# Reading a Nanobody Interface, One Mutant at a Time

The target is a DUF3592 domain-containing protein from Chromobacterium, and the binder is a nanobody. Every structure and every outcome below comes from computer prediction, not from a laboratory test.

Target sequence: MLWEKILPVFFIAPLLIYGISLENKRRGNIAQDIAKDWLQTNYTGCYIRSMESSKWSWPVVVTTKVYTSKNEDFDIKLKVGSSLAGIFNDKIRIVYIRKIKPT

Starting binder sequence: QVQLQESGGGSVQAGGSLTLSCAASGYTDGIIAMGWFRQAPGKENEGVAAIITIFGSPTYADSVKGRFTISRDNAKDTVYLRMNSLKPEDTAIYYCASSVYDDEDDDSTEYWGQGTQVTVSS

This is the structural model for those sequences.
């Protein structure tokens, strides 16, 4: 009967999507922690205004806005994951660092 | 689109000093970071030192901390590796590398120099 085949899929698919969503949130949180450690290692005078991580991408994309004691603001985009790491770090790839206007 | 030219390699006695230079040309506005890597015979390529163009402290491999210093000329697209207290295990081909933003791909691309030989004899 068609319903016997459809009903299990109807319940299993939402559970799989929910499970993937939880894993993506976990990966995003780990990626943000890696990005924070990278900032502290490479620029000890900066403060984070915001940090966001992608939910549905591999590698995880972290975008962050930081500022310095000199009132300089930067927009930074990173990709986090060992398989796509850049040559300067084994955990991250720097996509860009841009100076932006604080006002 | 970025070309890197290393210079300053050569032979020295153990305990000696050398300074490597790497001049970047081409699309230098997109340079995010520059650094030095080395490969000794029979060994894998390893990172030595790096500096982020806009900000940040230099970073170093543990094996060279306190002996090597990376610096950048803010007026030029040139980075330097000052190598002091050289040891025979520092013998390698040293490569300059850069990471450059490409807004067409919204990603970064790595560029490499040709390498310069450093030989430290005991």
């Amino acid at each position: 009967m068609l319903w016997e085949k459809i009903l299990p899929v109807f319940f299993i698919a939402p559970l799989l999507i929910y499970g993937i969503s939880l894993e993506n949130k976990r990966r995003g949180n780990i990626a943000q922690d890696i990005a924070k450690d990278w900032l502290q290692t490479n620029y000890t005078g900066c403060y984070i205004r915001s940090m966001e991580s992608s939910k549905w991408s591999w590698p995880v994309v972290v975008t962050t806005k930081v500022y310095t004691s000199k009132n300089e603001d930067f927009d930074i985009k990173l990709k986090v994951g060992s398989s796509l790491a850049g040559i300067f770090n084994d955990k991250i790839r720097i996509v860009y660092i841009r100076k932006i206007k604080p006002t | 689109q970025v070309q890197l030219q290393e210079s300053g390699g050569g032979s020295v006695q153990a305990g000696g000093s050398l300074t490597l230079s790497c001049a970047a040309s081409g699309y230098t506005d997109g340079i995010i970071a520059m650094g030095w890597f080395r490969q000794a015979p029979g060994k894998e390529n390893e990172g030595v030192a790096a500096i982020i163009t806009i900000f940040g402290s230099p970073t170093y491999a543990d094996s060279v901390k306190g002996r090597f210093t990376i610096s950048r000329d803010n007026a030029k697209d040139t980075v330097y590796l000052r190598m002091n207290s050289l040891k025979p295990e520092d013998t390698a081909i040293y490569y300059c590398a850069s990471s450059v933003y490409d807004d067409e791909d919204d990603d970064s691309t790595e560029y490499w120099g040709q390498g310069t030989q450093v030989t430290v004899s005991s």

Residues are numbered sequentially along each chain, not by an antibody scheme.

The starting design leans on a largely greasy face of the target with all three of its loops. From CDR1, Ile32 packs on the target's Ile94 and Ile97, and Ala33 on Phe88. From CDR2, Ala50 packs on Phe88, Ile52 on Trp38 and Asn42, Ile54 on Phe74 and Ile97, and Phe55 on Tyr43, Phe74, Ile76 and Ile97. CDR3 brings Tyr101 to Val95 and Tyr96, and its acidic residues to Lys77, Lys79 and Arg93. The framework residues Phe37 and Trp112 rest on Ile87, with Phe37 also on Phe88.

Each mutant is built on the current lead and replaces it only if it ranks better.

## 1. Pro58Thr + Glu110Asp

How does the starting design respond to Pro58Thr in CDR2 together with Glu110Asp in CDR3?

Pro58Thr + Glu110Asp is predicted to boost binding, and the mutant becomes the current lead. Glu110 packs on the target's Ile87 and forms a salt bridge with Arg93. Asp110 keeps the first contact but not the second, perhaps because its side chain is shorter. Position 58 has no steady target contact before or after, though the binder's Ser57 beside it now packs on Asn42. These contacts do not clearly explain the gain, nor do they show which change earns it.

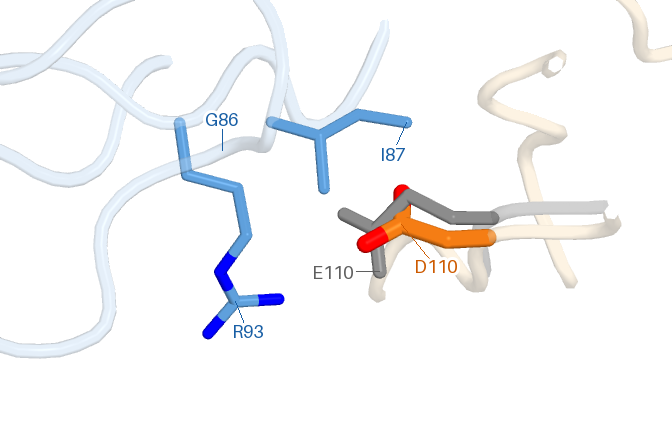
Close-up of Glu110Asp beside the target's Gly86, Ile87 and Arg93, with the old side chain in gray, the new one in orange and the target's residues in blue. Only one of the repeated predictions is pictured each time, with dashes for its possible hydrogen bonds; the text follows the consensus of the predictions, so the two can differ.

## 2. Ile32Val + Gly35Glu

Both of these changes fall in CDR1. What happens when Ile32Val and Gly35Glu are made together?

Ile32Val + Gly35Glu ranks worse, so the current lead stays. Val32 still packs on the target's Ile94 but no longer on Ile97. Glu35 packs on Ile87, and its side chain hydrogen-bonds to that residue's backbone, whereas Gly35 only grazes Phe88. Meanwhile Ala33 loses Phe88, and Phe37 loses both Ile87 and Phe88. The bulk added at position 35 may be what disturbs these neighbors.

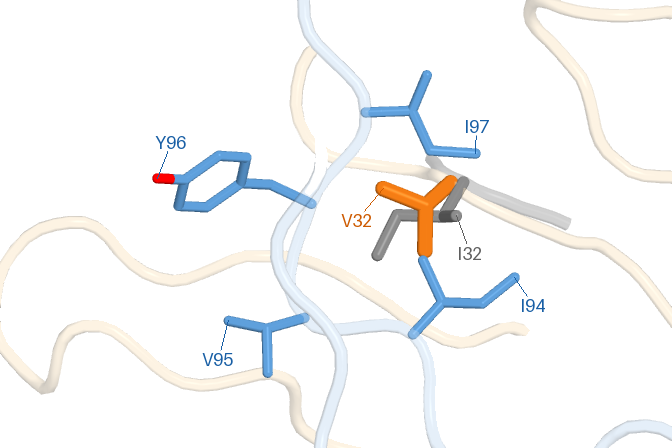
Close-up of Ile32Val with the target's Ile94, Val95, Tyr96 and Ile97.

## 3. Tyr101Trp + Ser108Asn

Can CDR3 take Tyr101Trp and Ser108Asn at once?

Tyr101Trp + Ser108Asn scores far below the current lead, which is kept. In the lead, Tyr101 packs on the target's Val95 and Tyr96. Ser108 hydrogen-bonds to Arg93 through its own backbone and to the backbone of Ile94 through its side chain. For the mutant, the model settles on no placement it trusts, so no new contacts can be read. Both incoming side chains are larger, which may make them hard to fit.

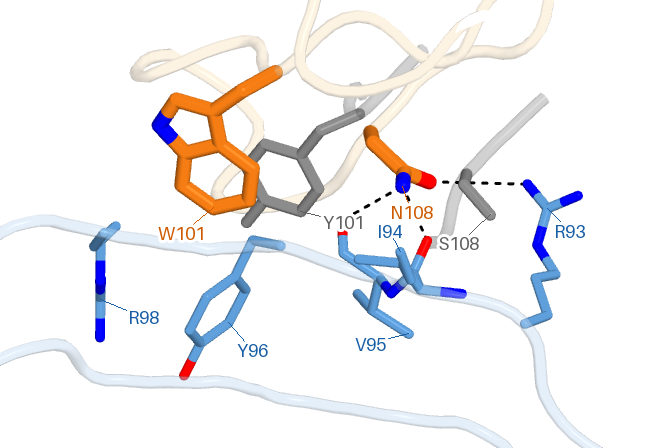
Close-up of Tyr101Trp and Ser108Asn with the target's Arg93, Ile94, Val95, Tyr96 and Arg98.

## 4. Ala33Glu + Ile54Lys

What do two charged side chains do here, with Ala33Glu in CDR1 and Ile54Lys in CDR2?

Ala33Glu + Ile54Lys ranks better and becomes the current lead. Glu33 packs on the target's Phe88, just as Ala33 does. Lys54 keeps Ile54's packing on Phe74 and Ile97, and its side chain adds a hydrogen bond to the backbone of Ile97. A lysine has a long greasy stem and a polar tip, so it can plausibly do both jobs. The two changes arrive together, so neither can claim the gain alone.

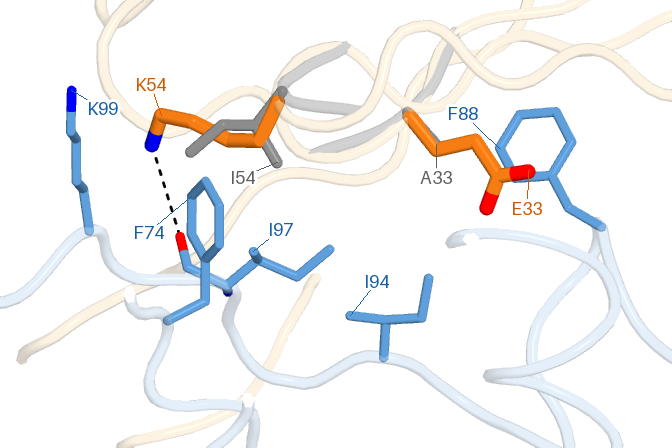
Close-up of Ala33Glu and Ile54Lys with the target's Phe74, Phe88, Ile94, Ile97 and Lys99.

## 5. Asp103Glu + Thr109Glu

Does it matter if CDR3 takes on two glutamates, through Asp103Glu and Thr109Glu?

Asp103Glu + Thr109Glu ranks about level with the current lead and does not replace it. Neither position has a steady target contact before or after, which probably explains why so little changes. One shift appears elsewhere: Lys54 loses its packing on the target's Phe74 and its hydrogen bond to the backbone of Ile97, yet the ranking hardly moves.

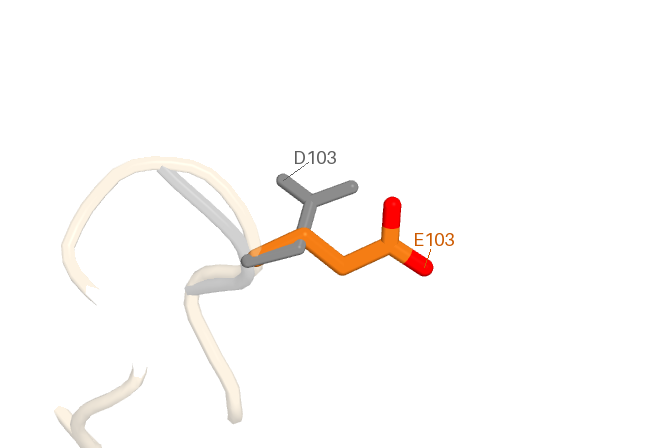
Close-up of Asp103Glu, with no target residue close enough to be drawn.

## 6. Tyr101Trp + Asp110Tyr

Tyr101Trp returns, now with Asp110Tyr, also in CDR3. How does this pair fare?

Tyr101Trp + Asp110Tyr is predicted to diminish binding by a large margin, and the current lead remains. In the lead, Tyr101 packs on the target's Val95 and Tyr96 and hydrogen-bonds with Arg98. Trp101 packs on all three but loses the hydrogen bond, perhaps because it lacks tyrosine's hydroxyl. Tyr110 spreads over Gly86, Ile87 and Arg93, where Asp110 packs on Ile87 alone. Glu33 gains Ile94, but Ser99 loses Phe88, and Lys54 loses Phe74 and its hydrogen bond to Ile97.

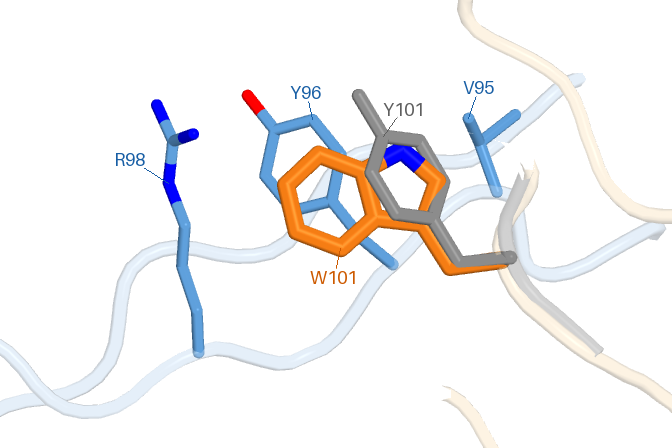
Close-up of Tyr101Trp with the target's Val95, Tyr96 and Arg98.

## 7. Glu33Trp + Ala97Ile

What follows from adding greasy bulk with Glu33Trp in CDR1 and Ala97Ile in CDR3?

Glu33Trp + Ala97Ile scores below the current lead, which stands. Trp33 packs on the target's Ile87 instead of Phe88, while Ile97 of the binder gives up the light touch that Ala97 has on both. Thr59 gains Phe88. Against that, Ser99 loses Phe88, and Asp110 and Trp112 both lose Ile87. The larger side chains may be crowding their neighbors off the surface.

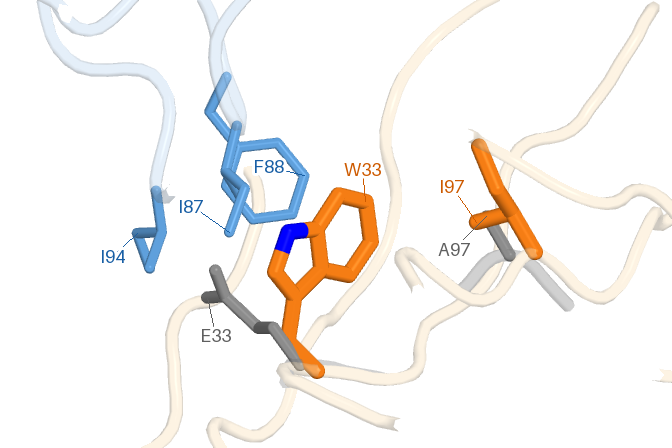
Close-up of Glu33Trp and Ala97Ile with the target's Ile87, Phe88 and Ile94.

## 8. Glu33Gln + Lys54Thr

Suppose both charges from the fourth mutant are removed, by Glu33Gln and Lys54Thr. What then?

Glu33Gln + Lys54Thr comes out roughly even with the current lead, which is retained. Gln33 still packs on the target's Phe88. Thr54 holds on to Ile97 but loses Phe74 and the hydrogen bond to the backbone of Ile97, as might be expected of a shorter side chain. As a pair, then, the two charges do not look essential, although opposite effects could be canceling out.

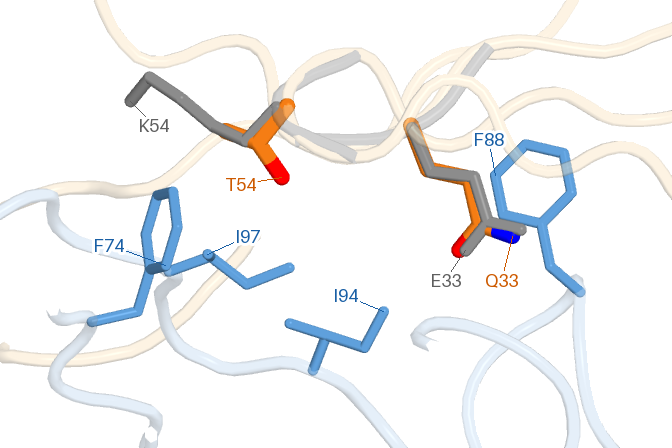
Close-up of Glu33Gln and Lys54Thr with the target's Phe74, Phe88, Ile94 and Ile97.

## 9. Glu33Ile + Phe55Met

How does the interface take Glu33Ile in CDR1 along with Phe55Met in CDR2?

Glu33Ile + Phe55Met ranks worse, leaving the current lead in place. Ile33 keeps the packing on the target's Phe88. In the lead, Phe55 touches five residues: Trp38, Tyr43, Phe74, Ile76 and Ile97. Met55 keeps Tyr43, Phe74 and Ile97 but loses the other two, and Lys54 beside it lets go of both Phe74 and Ile97. Methionine lacks an aromatic ring, which may be why it covers less of this patch.

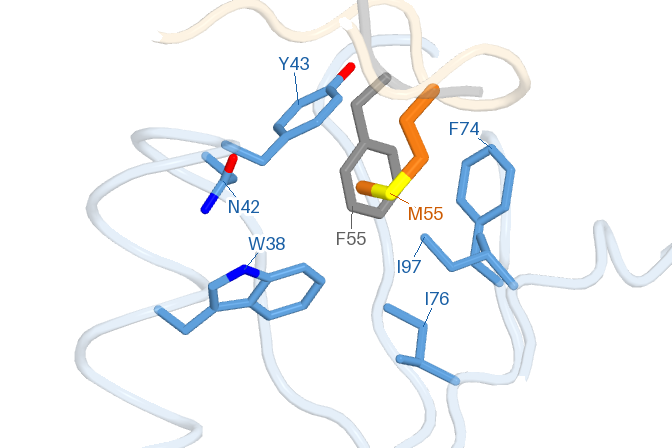
Close-up of Phe55Met with the target's Trp38, Asn42, Tyr43, Phe74, Ile76 and Ile97.

## 10. Asp106Tyr + Asp107Tyr

Can tyrosines stand in for two neighboring acids of CDR3, through Asp106Tyr and Asp107Tyr?

Asp106Tyr + Asp107Tyr scores far below the current lead, which is kept. Asp106 forms a salt bridge with the target's Lys77, and Asp107 forms salt bridges with Lys79 and Arg93. The mutant has no trustworthy predicted placement, so its contacts are unknown. Tyrosine carries no negative charge to pair with these basic residues, a likely reason for the drop.

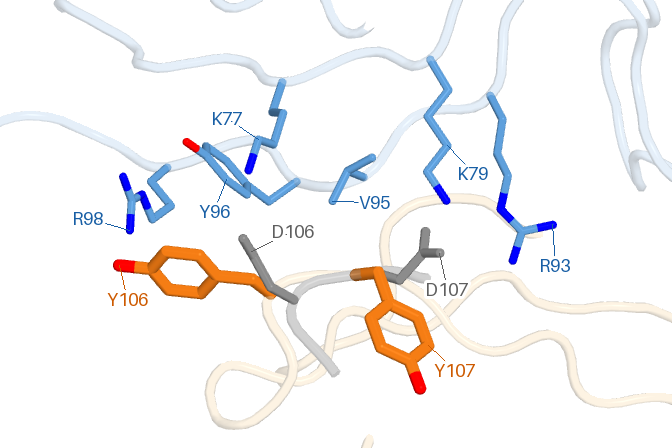
Close-up of Asp106Tyr and Asp107Tyr with the target's Lys77, Lys79, Arg93, Val95, Tyr96 and Arg98.

## 11. Ala50Pro + Phe55His

What becomes of CDR2 when it carries Ala50Pro and Phe55His?

Ala50Pro + Phe55His is predicted to diminish binding severely, and the current lead holds. Ala50 packs on the target's Phe88, and Phe55 covers its five-residue patch. Neither new side chain can be placed with confidence. Histidine is more polar than phenylalanine and so may suit mostly greasy partners less well, but the proline could equally be at fault.

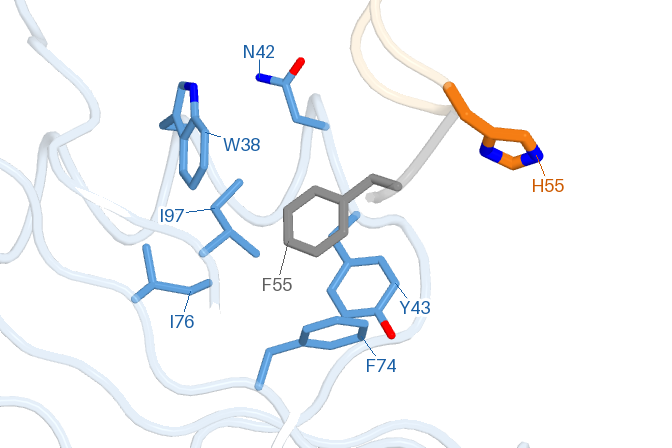
Close-up of Phe55His, laid onto the earlier design's pose, with the target's Trp38, Asn42, Tyr43, Phe74, Ile76 and Ile97.

## 12. Gly35Trp + Lys54Met

Where does the design end up with Gly35Trp in CDR1 and Lys54Met in CDR2?

Gly35Trp + Lys54Met ranks worse, and the current lead is unchanged. Trp35 packs on the target's Ile87. Met54 retains Phe74 and Ile97 but not the hydrogen bond, presumably because it lacks lysine's charged tip. Ile52 gains Ile94 and Thr59 gains Phe88, while Glu33 loses Phe88 and Phe37 loses both Ile87 and Phe88.

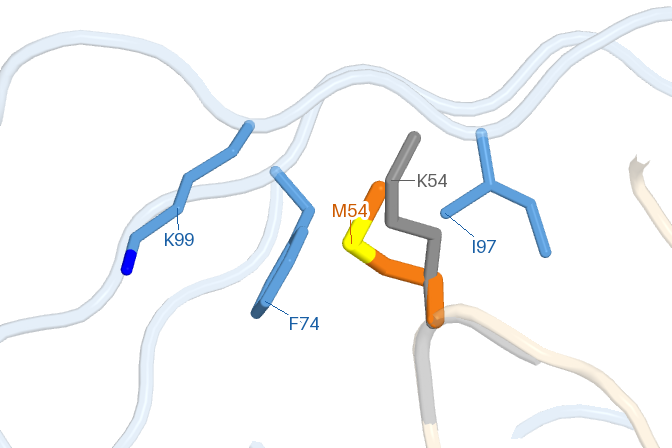
Close-up of Lys54Met with the target's Phe74, Ile97 and Lys99.

## 13. Ile32Ser + Ser99Met

One change shrinks a side chain and the other enlarges one: Ile32Ser in CDR1, Ser99Met in CDR3. With what result?

Ile32Ser + Ser99Met scores far below the current lead, which stays. Ile32 packs on the target's Ile94 and Ile97, and Ser99 on Phe88. The mutant yields no reliable placement to compare. Serine is small and polar, probably a poor substitute against two isoleucines, though the part played by Met99 cannot be separated.

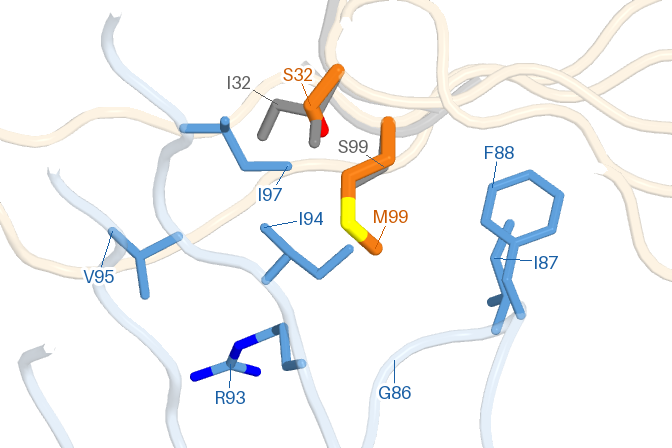
Close-up of Ile32Ser and Ser99Met, laid onto the earlier design's pose, with the target's Gly86, Ile87, Phe88, Arg93, Ile94, Val95 and Ile97.

## 14. Gly35Thr + Ser99Pro

Is there room for Gly35Thr in CDR1 and Ser99Pro in CDR3?

Gly35Thr + Ser99Pro ranks far worse, and the current lead is kept. Gly35 just brushes the target's Phe88, while Ser99 packs on it. Once again the model offers no dependable placement for either new residue. Both are larger than the ones they replace, which may be too much near Phe88.

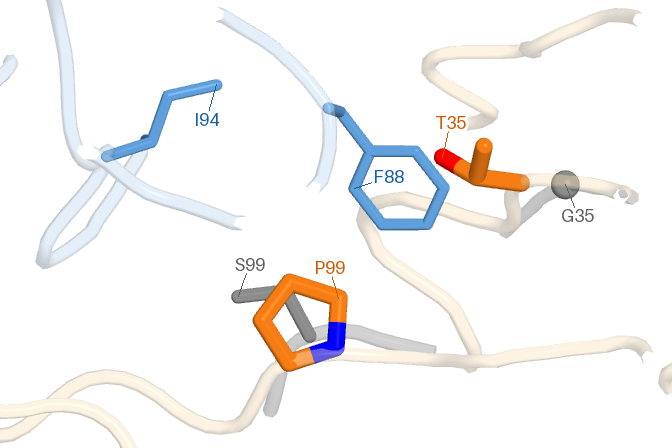
Close-up of Gly35Thr and Ser99Pro, laid onto the earlier design's pose, with the target's Phe88 and Ile94.

## 15. Phe55Val + Thr59Arg

Within CDR2, what do Phe55Val and Thr59Arg do together?

Phe55Val + Thr59Arg is predicted to diminish binding strongly, so the current lead remains. Of Phe55's five partners, Val55 keeps only the target's Tyr43, in line with its smaller size. The side chain of Arg59 hydrogen-bonds to the backbone of Phe88, a new contact that does not rescue the ranking. Lys54 loses its packing on Phe74 and Ile97, and Ser57 loses a hydrogen bond to the backbone of Asn42.

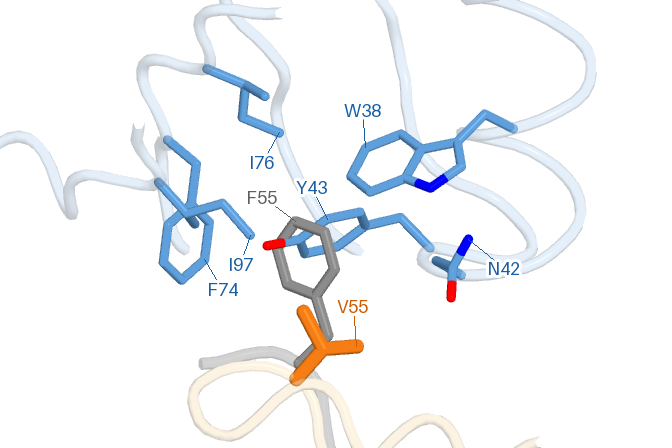
Close-up of Phe55Val with the target's Trp38, Asn42, Tyr43, Phe74, Ile76 and Ile97.

## 16. Gly35Leu + Ser98Leu

How well do two leucines sit, with Gly35Leu in CDR1 and Ser98Leu in CDR3?

Gly35Leu + Ser98Leu scores far below the current lead, which stands. Leu35 packs on the target's Ile87, but Leu98 has no steady contact where Ser98 lightly touches Phe88. Ile52 gains Ile94 and Thr59 gains Phe88. In exchange, Glu33 and Phe37 lose Phe88, and Lys54 loses Phe74. Added bulk may again be displacing neighbors.

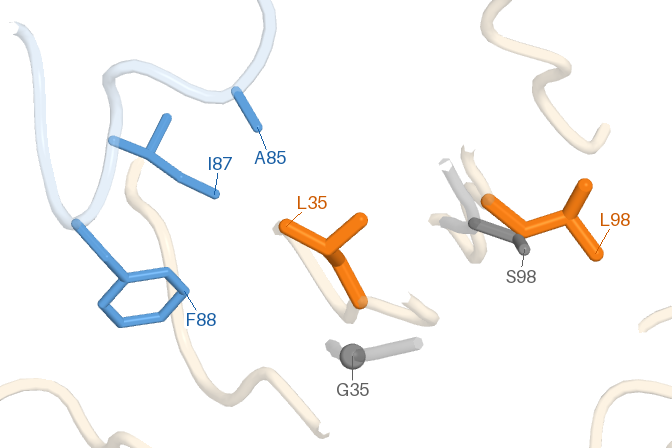
Close-up of Gly35Leu and Ser98Leu with the target's Ala85, Ile87 and Phe88.

## 17. Glu33Lys + Met34Phe

What if the charge at position 33 is reversed, with Glu33Lys beside Met34Phe in CDR1?

Glu33Lys + Met34Phe ranks worse, and the current lead is not replaced. Lys33 keeps its packing on the target's Phe88 and gains a salt bridge with Asp90, as opposite charges allow. Phe34 touches Phe88 only lightly, as Met34 does. Ile52 gains Ile94, while Lys54 loses its hydrogen bond to the backbone of Ile97. The contacts do not fully explain the poorer rank.

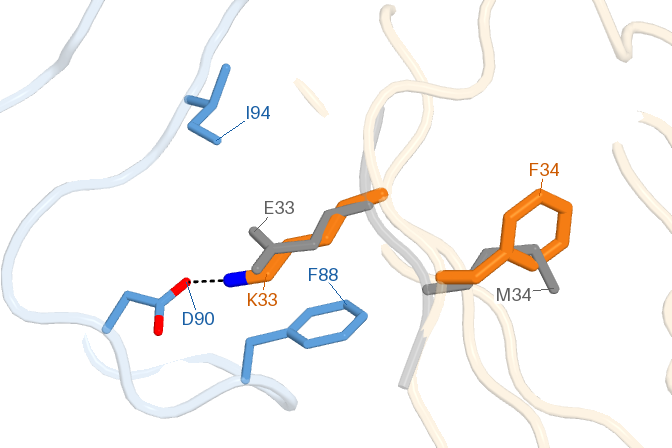
Close-up of Glu33Lys and Met34Phe with the target's Phe88, Asp90 and Ile94.

## The design that leads at the end

The overall best is the fourth mutant, which carries Pro58Thr, Glu110Asp, Ala33Glu and Ile54Lys. It ranks far better than the starting design, with moderate confidence in its predicted interface.

Final binder sequence: QVQLQESGGGSVQAGGSLTLSCAASGYTDGIIEMGWFRQAPGKENEGVAAIITKFGSTTYADSVKGRFTISRDNAKDTVYLRMNSLKPEDTAIYYCASSVYDDEDDDSTDYWGQGTQVTVSS

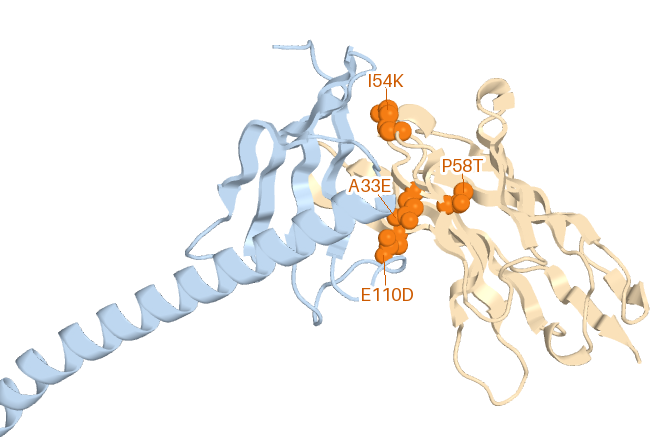
The whole final complex, with the target in pale blue, the binder in pale orange and the side chains that differ from the start as orange spheres.

## What this target wants from a binder

The predictions favor a large aromatic side chain at position 55, facing Trp38, Tyr43, Phe74, Ile76 and Ile97 of the target. Methionine, histidine and valine there all belong to mutants that rank worse. They also favor keeping Ile32 against Ile94 and Ile97, and Tyr101 against Val95, Tyr96 and Arg98; tryptophan at 101 appears in two mutants, both far worse.

Acids suit positions 106 and 107, which face Lys77, Lys79 and Arg93. At 110, aspartate is in the best design and tyrosine in a far worse one. Position 54 does well with a side chain that reaches Ile97, and lysine serves, though threonine, paired with Glu33Gln, ranks about the same. Position 33 accepts glutamate or glutamine, while tryptophan, isoleucine and lysine all appear in worse mutants.

Small residues look safest near Phe88 and Ile87. Every replacement of Gly35 ranks worse, as do the mutants that alter Ala50 or Ser99. It seems wise to avoid bulk there, and not to count a new contact as a gain when neighbors lose theirs.

All of this keeps some doubt, because the changes always came in pairs and no single one was isolated.